# A nanobody against a putative restriction endonuclease domain

The target, a putative restriction endonuclease domain-containing protein from Bacteroidota: MTFKSPFWYWSLVILLNLKCQKSGSMNREINIDSPRRTMMEVYKSLPEGTLVELIDNVLYMSPSPVYKHQKVLRQLFRILCDLIVDTDKGEVMIAPFDVYLNETSNAVQPDIVIVLKANLRILNEEGHIHGVPDLLVEVLSPGNTDHDLVRKKNLYEKFGVKEYWIVDPDTKQTSVFSLQNQKYQLHYEGLSNIESKLLTQSFQF

The starting binder, a 115-residue nanobody: QVQLVESGGGLVQAGGSLRLSCAASGFTFSIRVMAWYRQAPGKEREWVAAIGPDGSSTKYADSVKGRFTISRDNAKNTVYLQMNSLKPEDTAVYYCYVPNPDRYWGQGTQVTVSA

A model of the two together, with the target as the first chain:
Amino acid sequence: MTFKSPFWYWSLVILLNLKCQKSGSMNREINIDSPRRTMMEVYKSLPEGTLVELIDNVLYMSPSPVYKHQKVLRQLFRILCDLIVDTDKGEVMIAPFDVYLNETSNAVQPDIVIVLKANLRILNEEGHIHGVPDLLVEVLSPGNTDHDLVRKKNLYEKFGVKEYWIVDPDTKQTSVFSLQNQKYQLHYEGLSNIESKLLTQSFQF
Amino acid sequence: QVQLVESGGGLVQAGGSLRLSCAASGFTFSIRVMAWYRQAPGKEREWVAAIGPDGSSTKYADSVKGRFTISRDNAKNTVYLQMNSLKPEDTAVYYCYVPNPDRYWGQGTQVTVSA
């Protein structure tokens, strides 16, 4: 096919070309001959595996994780696979793996993504997640603490992620936030231990 | 507003002991992990110890394990660091810390261990 312009582009051109504007609009027409790239389009154009997230149309790059981060991530991932995948209660994915919370402005790569069985429709064998996972886990990295603690926490609350875990790889301090009336409440905080409301499970790691 | 006020620092000879205290206010202390960090001159802050909300779980950095004891009193909203067998390399500013998600730091208390 030789003209694969996005439908919205032609719709925009047609709409602007209606000359409905009282003030003598340009006929080329307010028509932006070459639509600007959206930040989501920029995000999608980056090389696969780029450690980058798009939050409210702002790109955030992450450093490569250190061994301690990977060690804790592995410990959590193995336990979560045992609890969720091996019991057929859902799916567990690890970064880098894109989660498009919406199609315009927010794409994240959480360290661990959990999608429970009732929500599996957001998974696509050939693609990434487009939708809201049930539970997200972030293991802290140097230089990224504000990103995980404030920015992503607020984002996940806004989009309705039911549970959010923040794990410090140095101390294994863990905070479990549970969504209640569209607000995160601190459900659990401990050391080398997790109590999940959503999973109704507690475990050490 | 969150306040963390450290006290109990000072000058002590090697082999001596100090007990640090951190009085906390402005949040629900009894449900939070509390920690101690330290920063020696010219070095980055490093974690020292952490204690779970009910006081039953503790963790220590390898450099202080067996010499330092973290404890808490939830009735007084206070966390403690008992430092025994002090070494010159323990010389630092010691900070009380509330971790995720708030990440509140105290102003710190100086500990100086003379040879």
């Amino acid at each position: 096919m030789t003209f694969k312009s996005p439908f919205w582009y032609w719709s925009l051109v047609i709409l602007l070309n209606l000359k409905c504007q009282k003030s003598g609009s340009m006929n080329r027409e307010i028509n932006i001959d070459s639509p600007r790239r959206t930040m989501m389009e920029v995000y999608k154009s980056l090389p696969e595996g780029t450690l980058v997230e798009l939050i409210d149309n702002v790109l955030y790059m992450s450093p490569s994780p250190v061994y301690k981060h990977q060690k804790v991530l592995r410990q959590l991932f193995r336990i979560l696979c045992d609890l969720i995948v091996d019991t057929d209660k859902g799916e567990v994915m690890i970064a880098p793996f894109d989660v498009y919370l919406n199609e315009t402005s927010n794409a994240v790569q959480p360290d661990i993504v959990i999608v429970l069985k009732a929500n599996l429709r957001i998974l696509n064998e050939e693609g990434h997640i487009h939708g809201v996972p049930d539970l997200l886990v972030e293991v802290l990295s140097p230089g990224n603490t504000d990103h995980d603690l404030v920015r992503k926490k607020n984002l996940y609350e806004k989009f309705g992620v039911k549970e959010y875990w923040i794990v410090d790889p140095d101390t294994k301090q863990t905070s479990v936030f549970s969504l209640q009336n569209q607000k995160y409440q601190l459900h659990y905080e401990g050391l080398s231990n997790i109590e999940s409301k959503l999973l109704t499970q507690s475990f050490q790691f | 507003q969150v306040q963390l006020v450290e006290s109990g620092g000072g000058l002590v000879q090697a082999g001596g002991s100090l007990r640090l205290s951190c009085a906390a206010s402005g949040f629900t202390f009894s449900i939070r992990v509390m920690a101690w960090y330290r920063q020696a001159p010219g070095k980055e802050r490093e974690w020292v110890a952490a204690i779970g909300p009910d006081g039953s779980s503790t963790k220590y950095a390898d450099s202080v394990k067996g010499r330092f004891t973290i404890s808490r009193d939830n009735a007084k909203n206070t966390v403690y660091l008992q430092m025994n067998s002090l070494k010159p390399e323990d010389t630092a500013v010691y900070y009380c810390y509330v971790p995720n998600p708030d990440r509140y730091w105290g102003q710190g208390t100086q500990v100086t261990v003379s040879a």

Let's begin with the site. The nanobody covered target strands carrying Gln173, Glu189 and Leu191, a loop bearing Thr171, and a helix bearing Thr145 and Leu149. Numbering runs sequentially along each chain, without an antibody scheme. Every residue we name up to 115 is the binder's, and every higher one is the target's.

All structures and effects here came from computer predictions, and none was measured. Each variant was built on the best design so far, the current lead, and compared with it.

## 1. Pro53Ala and Pro101Val

Pro53 in CDR2 lay against the target's Glu189, and Pro101 in CDR3 against Phe177. The model suggested that these replacements left affinity lower than before.

Val101 still met Phe177, but Ala53 hardly reached Glu189. Losing the proline's contact or rigidity may have outweighed new contacts from Ile31 to Leu186 and Ser57 to Asn193.

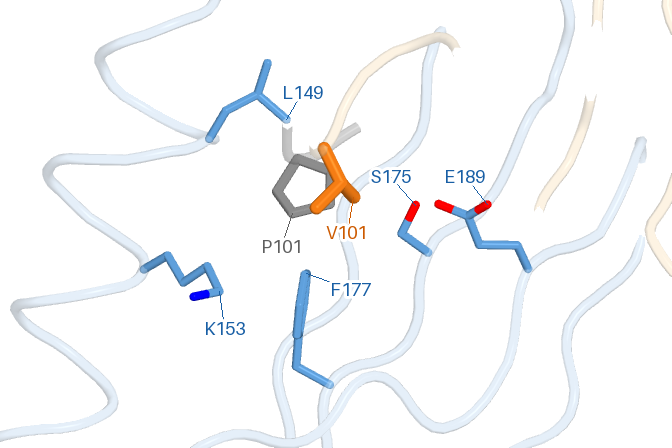
Pro101Val near Phe177 and Leu149, with the old side chain gray, the new one orange and target residues blue. The close-ups each come from a single predicted structure, whose polar contacts are dashed; a bond that most other predictions lack is treated as absent in the text.

## 2. Ile51Val, Ser57Leu and Pro101Ala

In CDR2, Ile51 grazed Leu191 and Ser57 rested on it, while Pro101 met Phe177. With these replacements, modelled binding dropped sharply.

The variant had no reliable placement on the target. Leucine may have crowded Leu191, but we cannot single out one replacement.

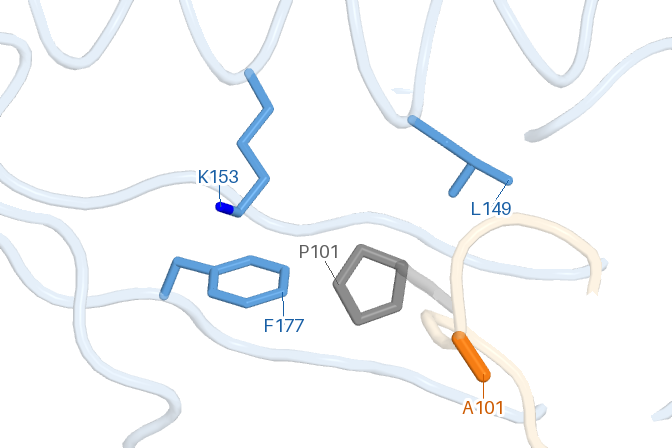
Pro101Ala laid onto the earlier pose, near Leu149, Lys153 and Phe177.

## 3. Arg32Pro, Ile51Val and Thr58Ile

Arg32 in CDR1 touched Leu186 and formed a salt bridge with Glu189. Ile51 and Thr58 only brushed Leu191. According to the prediction, this variant was far worse at holding the target.

Its position became uncertain. Proline cannot make that salt bridge and restricts the backbone, which makes it a plausible suspect.

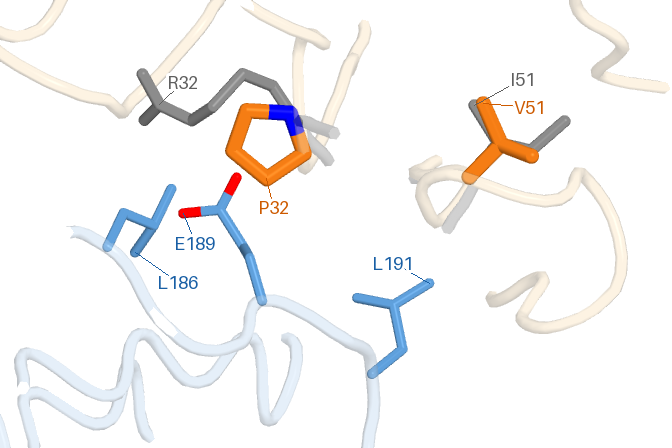
Arg32Pro and Ile51Val laid onto the earlier pose, near Leu186, Glu189 and Leu191.

## 4. Gly52Asn, Pro99Ile and Asn100Phe

Gly52 scarcely reached Leu191. In CDR3, Pro99 touched Gln173, and Asn100 hydrogen-bonded to it while contacting Leu149 and Ile166. The result was a predicted gain in affinity, and this variant became the current lead.

Asn52 now rested on Leu191, Ile99 on Leu149, and Phe100 among Leu149, Ile166, Ser175 and Phe177. Ala50 gained Thr171, while Pro101 left Phe177 and Arg32 lost its packing against Glu189. Covering a largely hydrophobic patch probably paid for the lost hydrogen bond, though the credit belongs to the set.

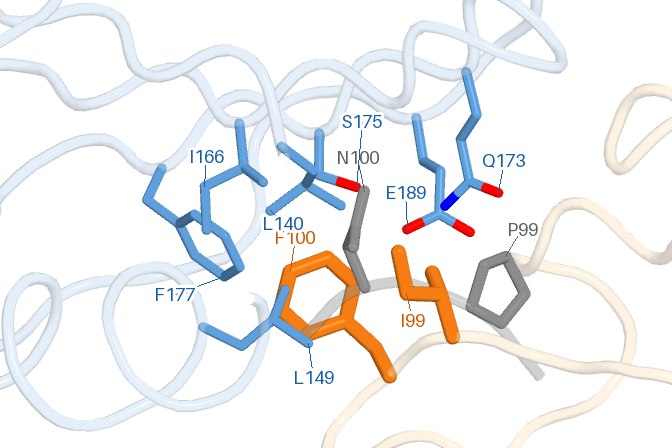
Asn100Phe and Pro99Ile near Leu149, Ile166, Gln173 and Phe177.

## 5. Val33Leu and Lys59Ser

Val33 in CDR1 nestled among Gln173, Glu189, Gly190 and Leu191, with a backbone hydrogen bond to Glu189. Lys59 in CDR2 touched Thr171 and hydrogen-bonded to Ser192. Put simply, the variant was predicted to stick much less tightly.

No dependable complex emerged. Leucine may have been too long for valine's niche, or serine too short to replace lysine.

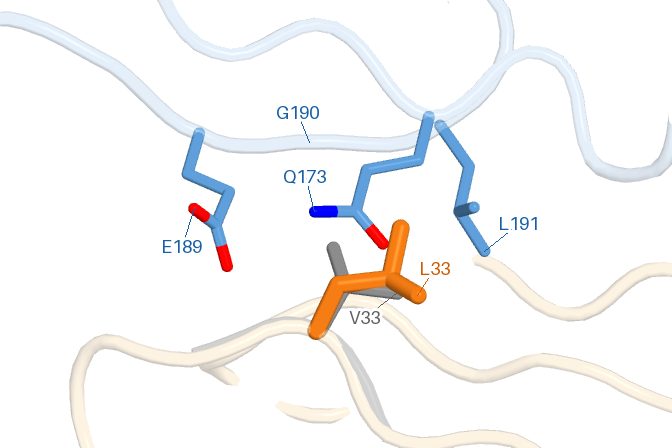
Val33Leu laid onto the earlier pose, near Gln173, Glu189, Gly190 and Leu191.

## 6. Val33Leu, Lys59Trp and Ile99Ser

Here the same Val33 and Lys59 contacts were in play, along with Ile99's contact with Leu149. Applied together, the replacements yielded a far looser binder in the model.

Again the docking was uncertain. Leu33 was common to this variant and the previous one, but serine also removed a hydrophobic partner for Leu149.

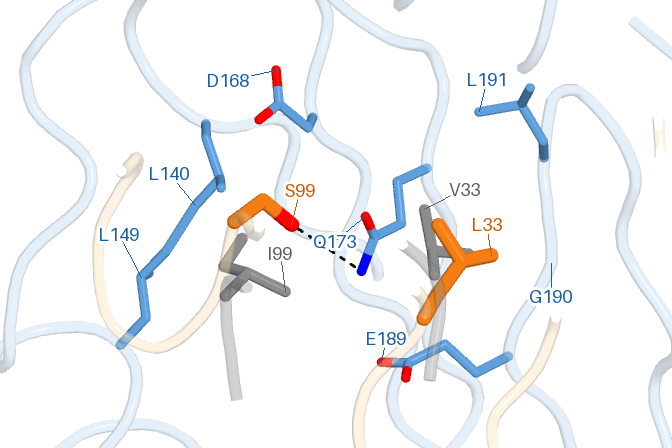
Val33Leu and Ile99Ser near Leu149, Gln173, Glu189 and Leu191.

## 7. Ile31Met

Ile31 in CDR1 skimmed Leu186 and Glu189. The model suggested that methionine left affinity about where it was, so the lead stayed.

Met31 skimmed the same residues and His187, and Ala50 lost Thr171. Position 31 probably sat too near the rim to matter much.

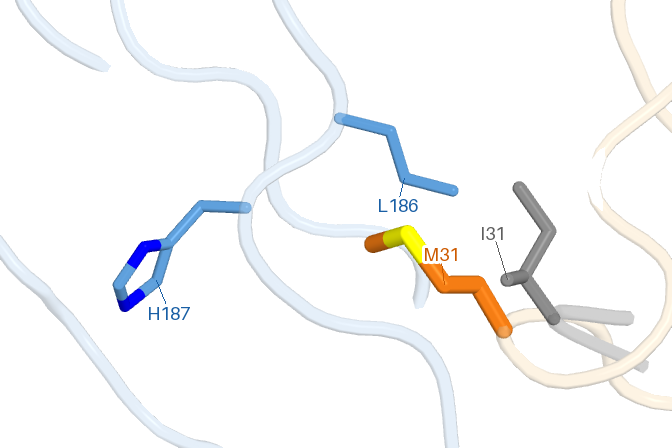
Ile31Met beside Leu186 and His187.

## 8. Ala50Met

Ala50 in CDR2 sat against Thr171 and Leu191. With methionine there, modelled binding dropped.

Met50 kept both contacts and added Gln173, but Arg103 in CDR3 no longer rested on Thr145. The longer side chain may have nudged the binder out of position. Touching more of the target did not mean fitting it better.

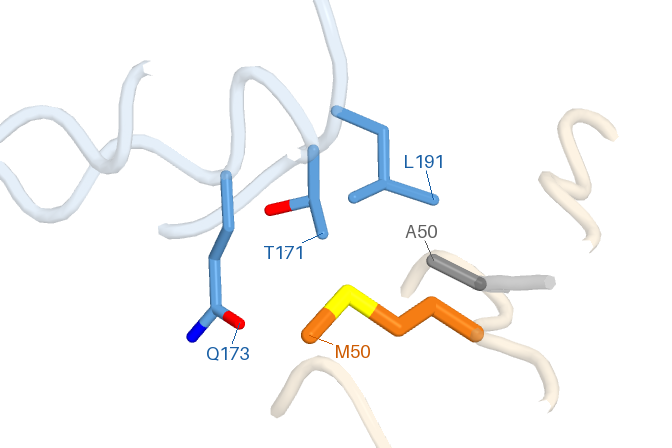
Ala50Met near Thr171, Gln173 and Leu191.

## 9. Asn52Gly, Phe100Asn and Pro101Val

Asn52 lay on Leu191, Phe100 covered the patch around Ile166, and Pro101 had no consistent partner. According to the prediction, this variant held the target less well.

Gly52 hardly reached Leu191, Asn100 found no stable contact, and Val101 only grazed Leu149, Val150 and Lys153. Arg32 and Ser57 regained packing, while Pro53 lost Glu189. Ile99 was still present, so it probably needed its companions.

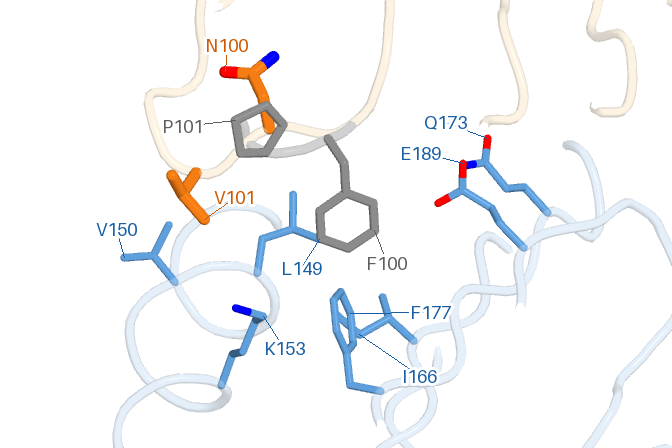
Phe100Asn and Pro101Val near Leu149, Val150, Ile166 and Phe177.

## 10. Asn52Gln and Ile99Glu

Asn52 and Ile99 each rested on a target leucine, Leu191 and Leu149 respectively. The result was a large predicted loss of affinity.

The model could not place the variant with confidence. A charge between hydrophobic Leu149 and acidic Asp168 would probably be costly, although the longer Gln52 may also have contributed.

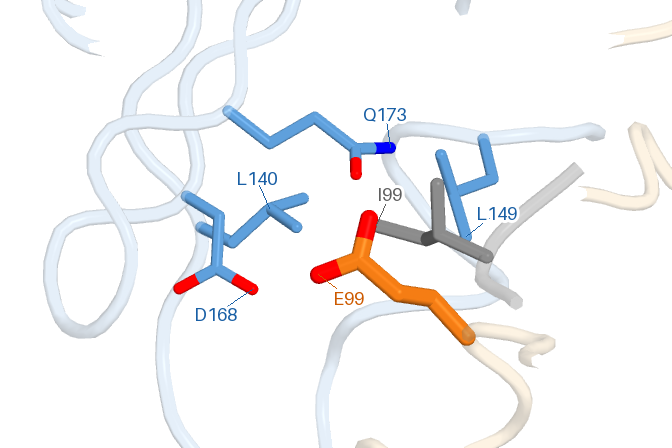
Ile99Glu near Leu140, Leu149, Asp168 and Gln173.

## 11. Asn52Ile, Lys59Ile and Asp102Glu

Asn52 touched Leu191, Lys59 engaged Thr171 and Ser192, and Asp102 in CDR3 sat near the similarly charged Asp146. Put simply, this variant was expected to stick far less tightly.

No trustworthy arrangement appeared. Isoleucine could not supply lysine's hydrogen bond to Ser192, but the cause remained unresolved.

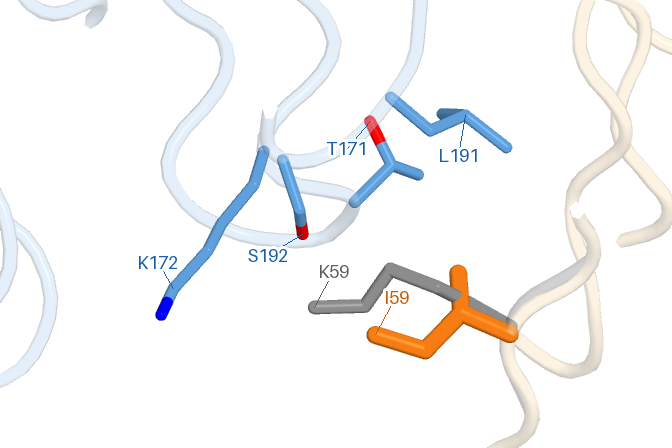
Lys59Ile laid onto the earlier pose, near Thr171, Lys172, Leu191 and Ser192.

## 12. Val33Thr, Ile51Lys and Pro53Leu

Val33 occupied its niche, Ile51 brushed Leu191, and Pro53 lay on Glu189. These replacements yielded a much looser predicted binder.

Its placement was unreliable. Threonine has valine's shape but adds a hydroxyl, which the niche may not suit. Either CDR2 replacement could also have disturbed that loop.

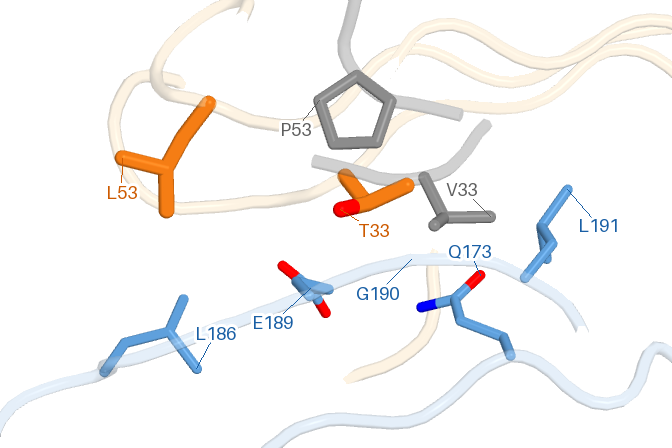
Val33Thr and Pro53Leu near Gln173, Leu186, Glu189 and Leu191.

## 13. Val33Tyr

This time Val33, between Gln173 and the Glu189 to Leu191 stretch, changed alone. The model suggested that tyrosine left affinity far lower.

This one replacement was enough to leave the complex ill-defined. Together with the leucine and threonine variants, it pointed to a tight space suited to a small, nonpolar side chain.

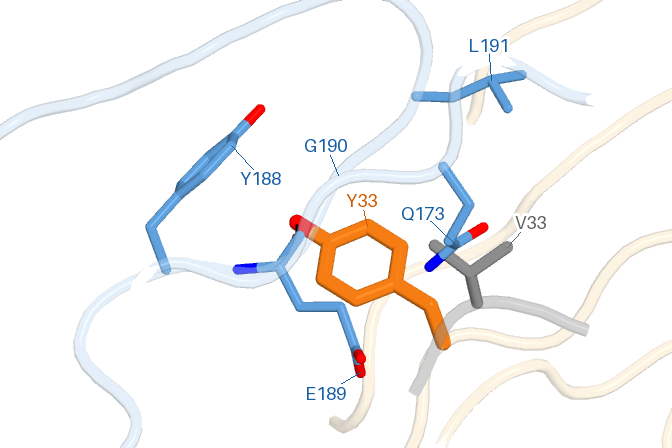
Val33Tyr near Gln173, Tyr188, Glu189, Gly190 and Leu191.

## 14. Pro101Thr and Asp102Tyr

Pro101 lacked a consistent partner, and Asp102 sat near the negative charge of Asp146. With both replaced, modelled binding rose, and the variant became the current lead.

Thr101 lightly touched Asp146, Leu149 and Val150, and Tyr102 lay against Asp146 and Val150. Either relief of charge repulsion or a freer backbone could have explained the gain.

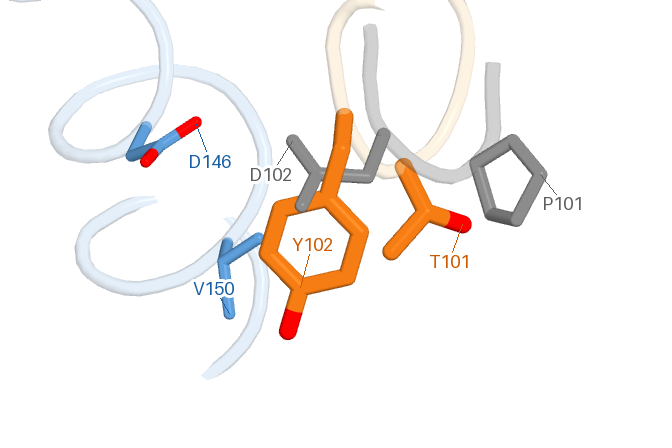
Asp102Tyr and Pro101Thr beside Asp146 and Val150.

## 15. Tyr102Asp

Tyr102 rested on Asp146 and Val150 of the target helix. According to the prediction, restoring aspartate made the binder better at holding the target, and this became the current lead.

Asp102 now hydrogen-bonded to Thr145, while Arg103 lost its own hydrogen bond there. Only Pro101Thr separated this design from variant 4, so threonine earned the credit for the gain over that design. It may have let the loop turn Asp102 toward a better partner.

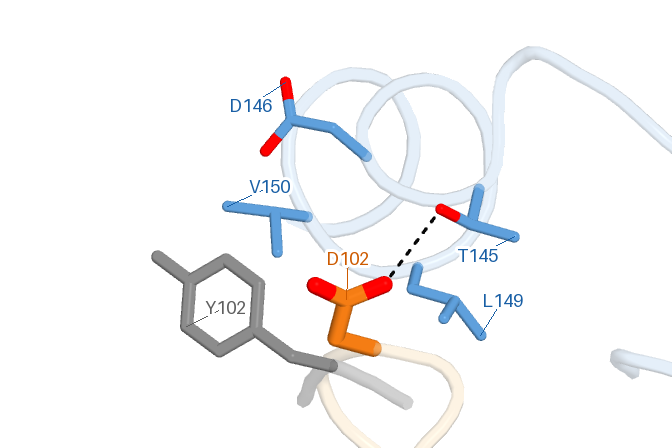
Tyr102Asp near Thr145, Asp146, Leu149 and Val150.

## 16. Ile51Ala

Ile51 made only glancing contact with Leu191. With alanine, predicted affinity was about level, and the lead stayed.

Ala51 touched Leu191 just as lightly, and Lys59 gained a hydrogen bond to the Thr171 backbone. Bulk at position 51 seemed unimportant, making Ile51Val a less likely culprit in variants 2 and 3.

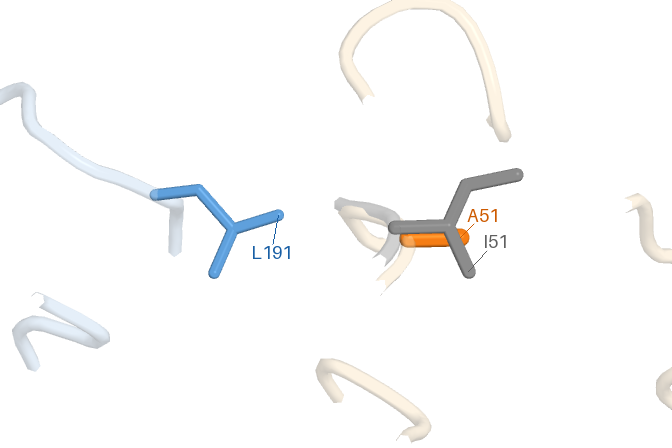
Ile51Ala beside Leu191.

## 17. Val33Tyr

In the current lead, Val33 still sat among Gln173, Glu189, Gly190 and Leu191. Put simply, tyrosine was predicted to make this binder stick far less tightly.

Once more there was no convincing placement. The altered CDR3 apparently could not make up for a large ring in this niche.

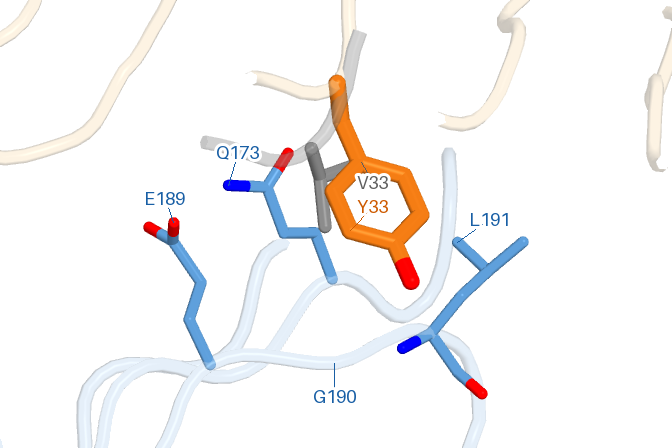
Val33Tyr near Gln173, Glu189, Gly190 and Leu191.

## What this target wants

The best design was variant 15: QVQLVESGGGLVQAGGSLRLSCAASGFTFSIRVMAWYRQAPGKEREWVAAINPDGSSTKYADSVKGRFTISRDNAKNTVYLQMNSLKPEDTAVYYCYVIFTDRYWGQGTQVTVSA

It carried Gly52Asn, Pro99Ile, Asn100Phe and Pro101Thr. Its predicted binding was far better than the start's, and its interface was modelled with confidence.

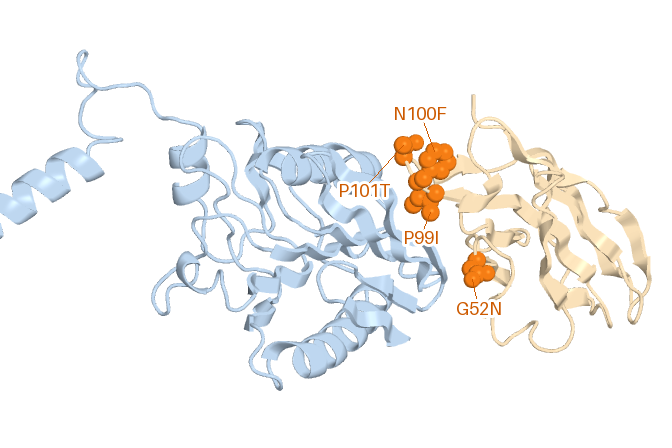
The whole final complex, with the target pale blue, the binder pale orange and side chains that differ from the start as orange spheres.

So what did the predictions favor? Around the target's Glu189 and Leu191, they favored a close fit: a small, nonpolar Val33 with its backbone hydrogen bond, a small Ala50, and Asn52 and Pro53 alongside. Positively charged Arg32 paired with Glu189.

In CDR3, they favored hydrophobic Ile99 against Leu149, its backbone hydrogen-bonded to Gln173, and threonine over proline at 101. Phe100 came with the favorable set, although neither it nor Thr101 was among the final steady contacts. Polar side chains completed the interface, with Asp102 hydrogen-bonded to Thr145, Arg103 to the Ser141 backbone, Tyr97 to Asp168 and framework Tyr37 to Asp170. Framework Trp47 rested on Thr171.

Positions 31 and 51 each tolerated a replacement. The clearest thing to avoid was added bulk at 33 or 50. Less certainly, because these changes never came alone, the predictions argued against removing Arg32, Pro53 or Lys59, or putting a polar or charged side chain at 99.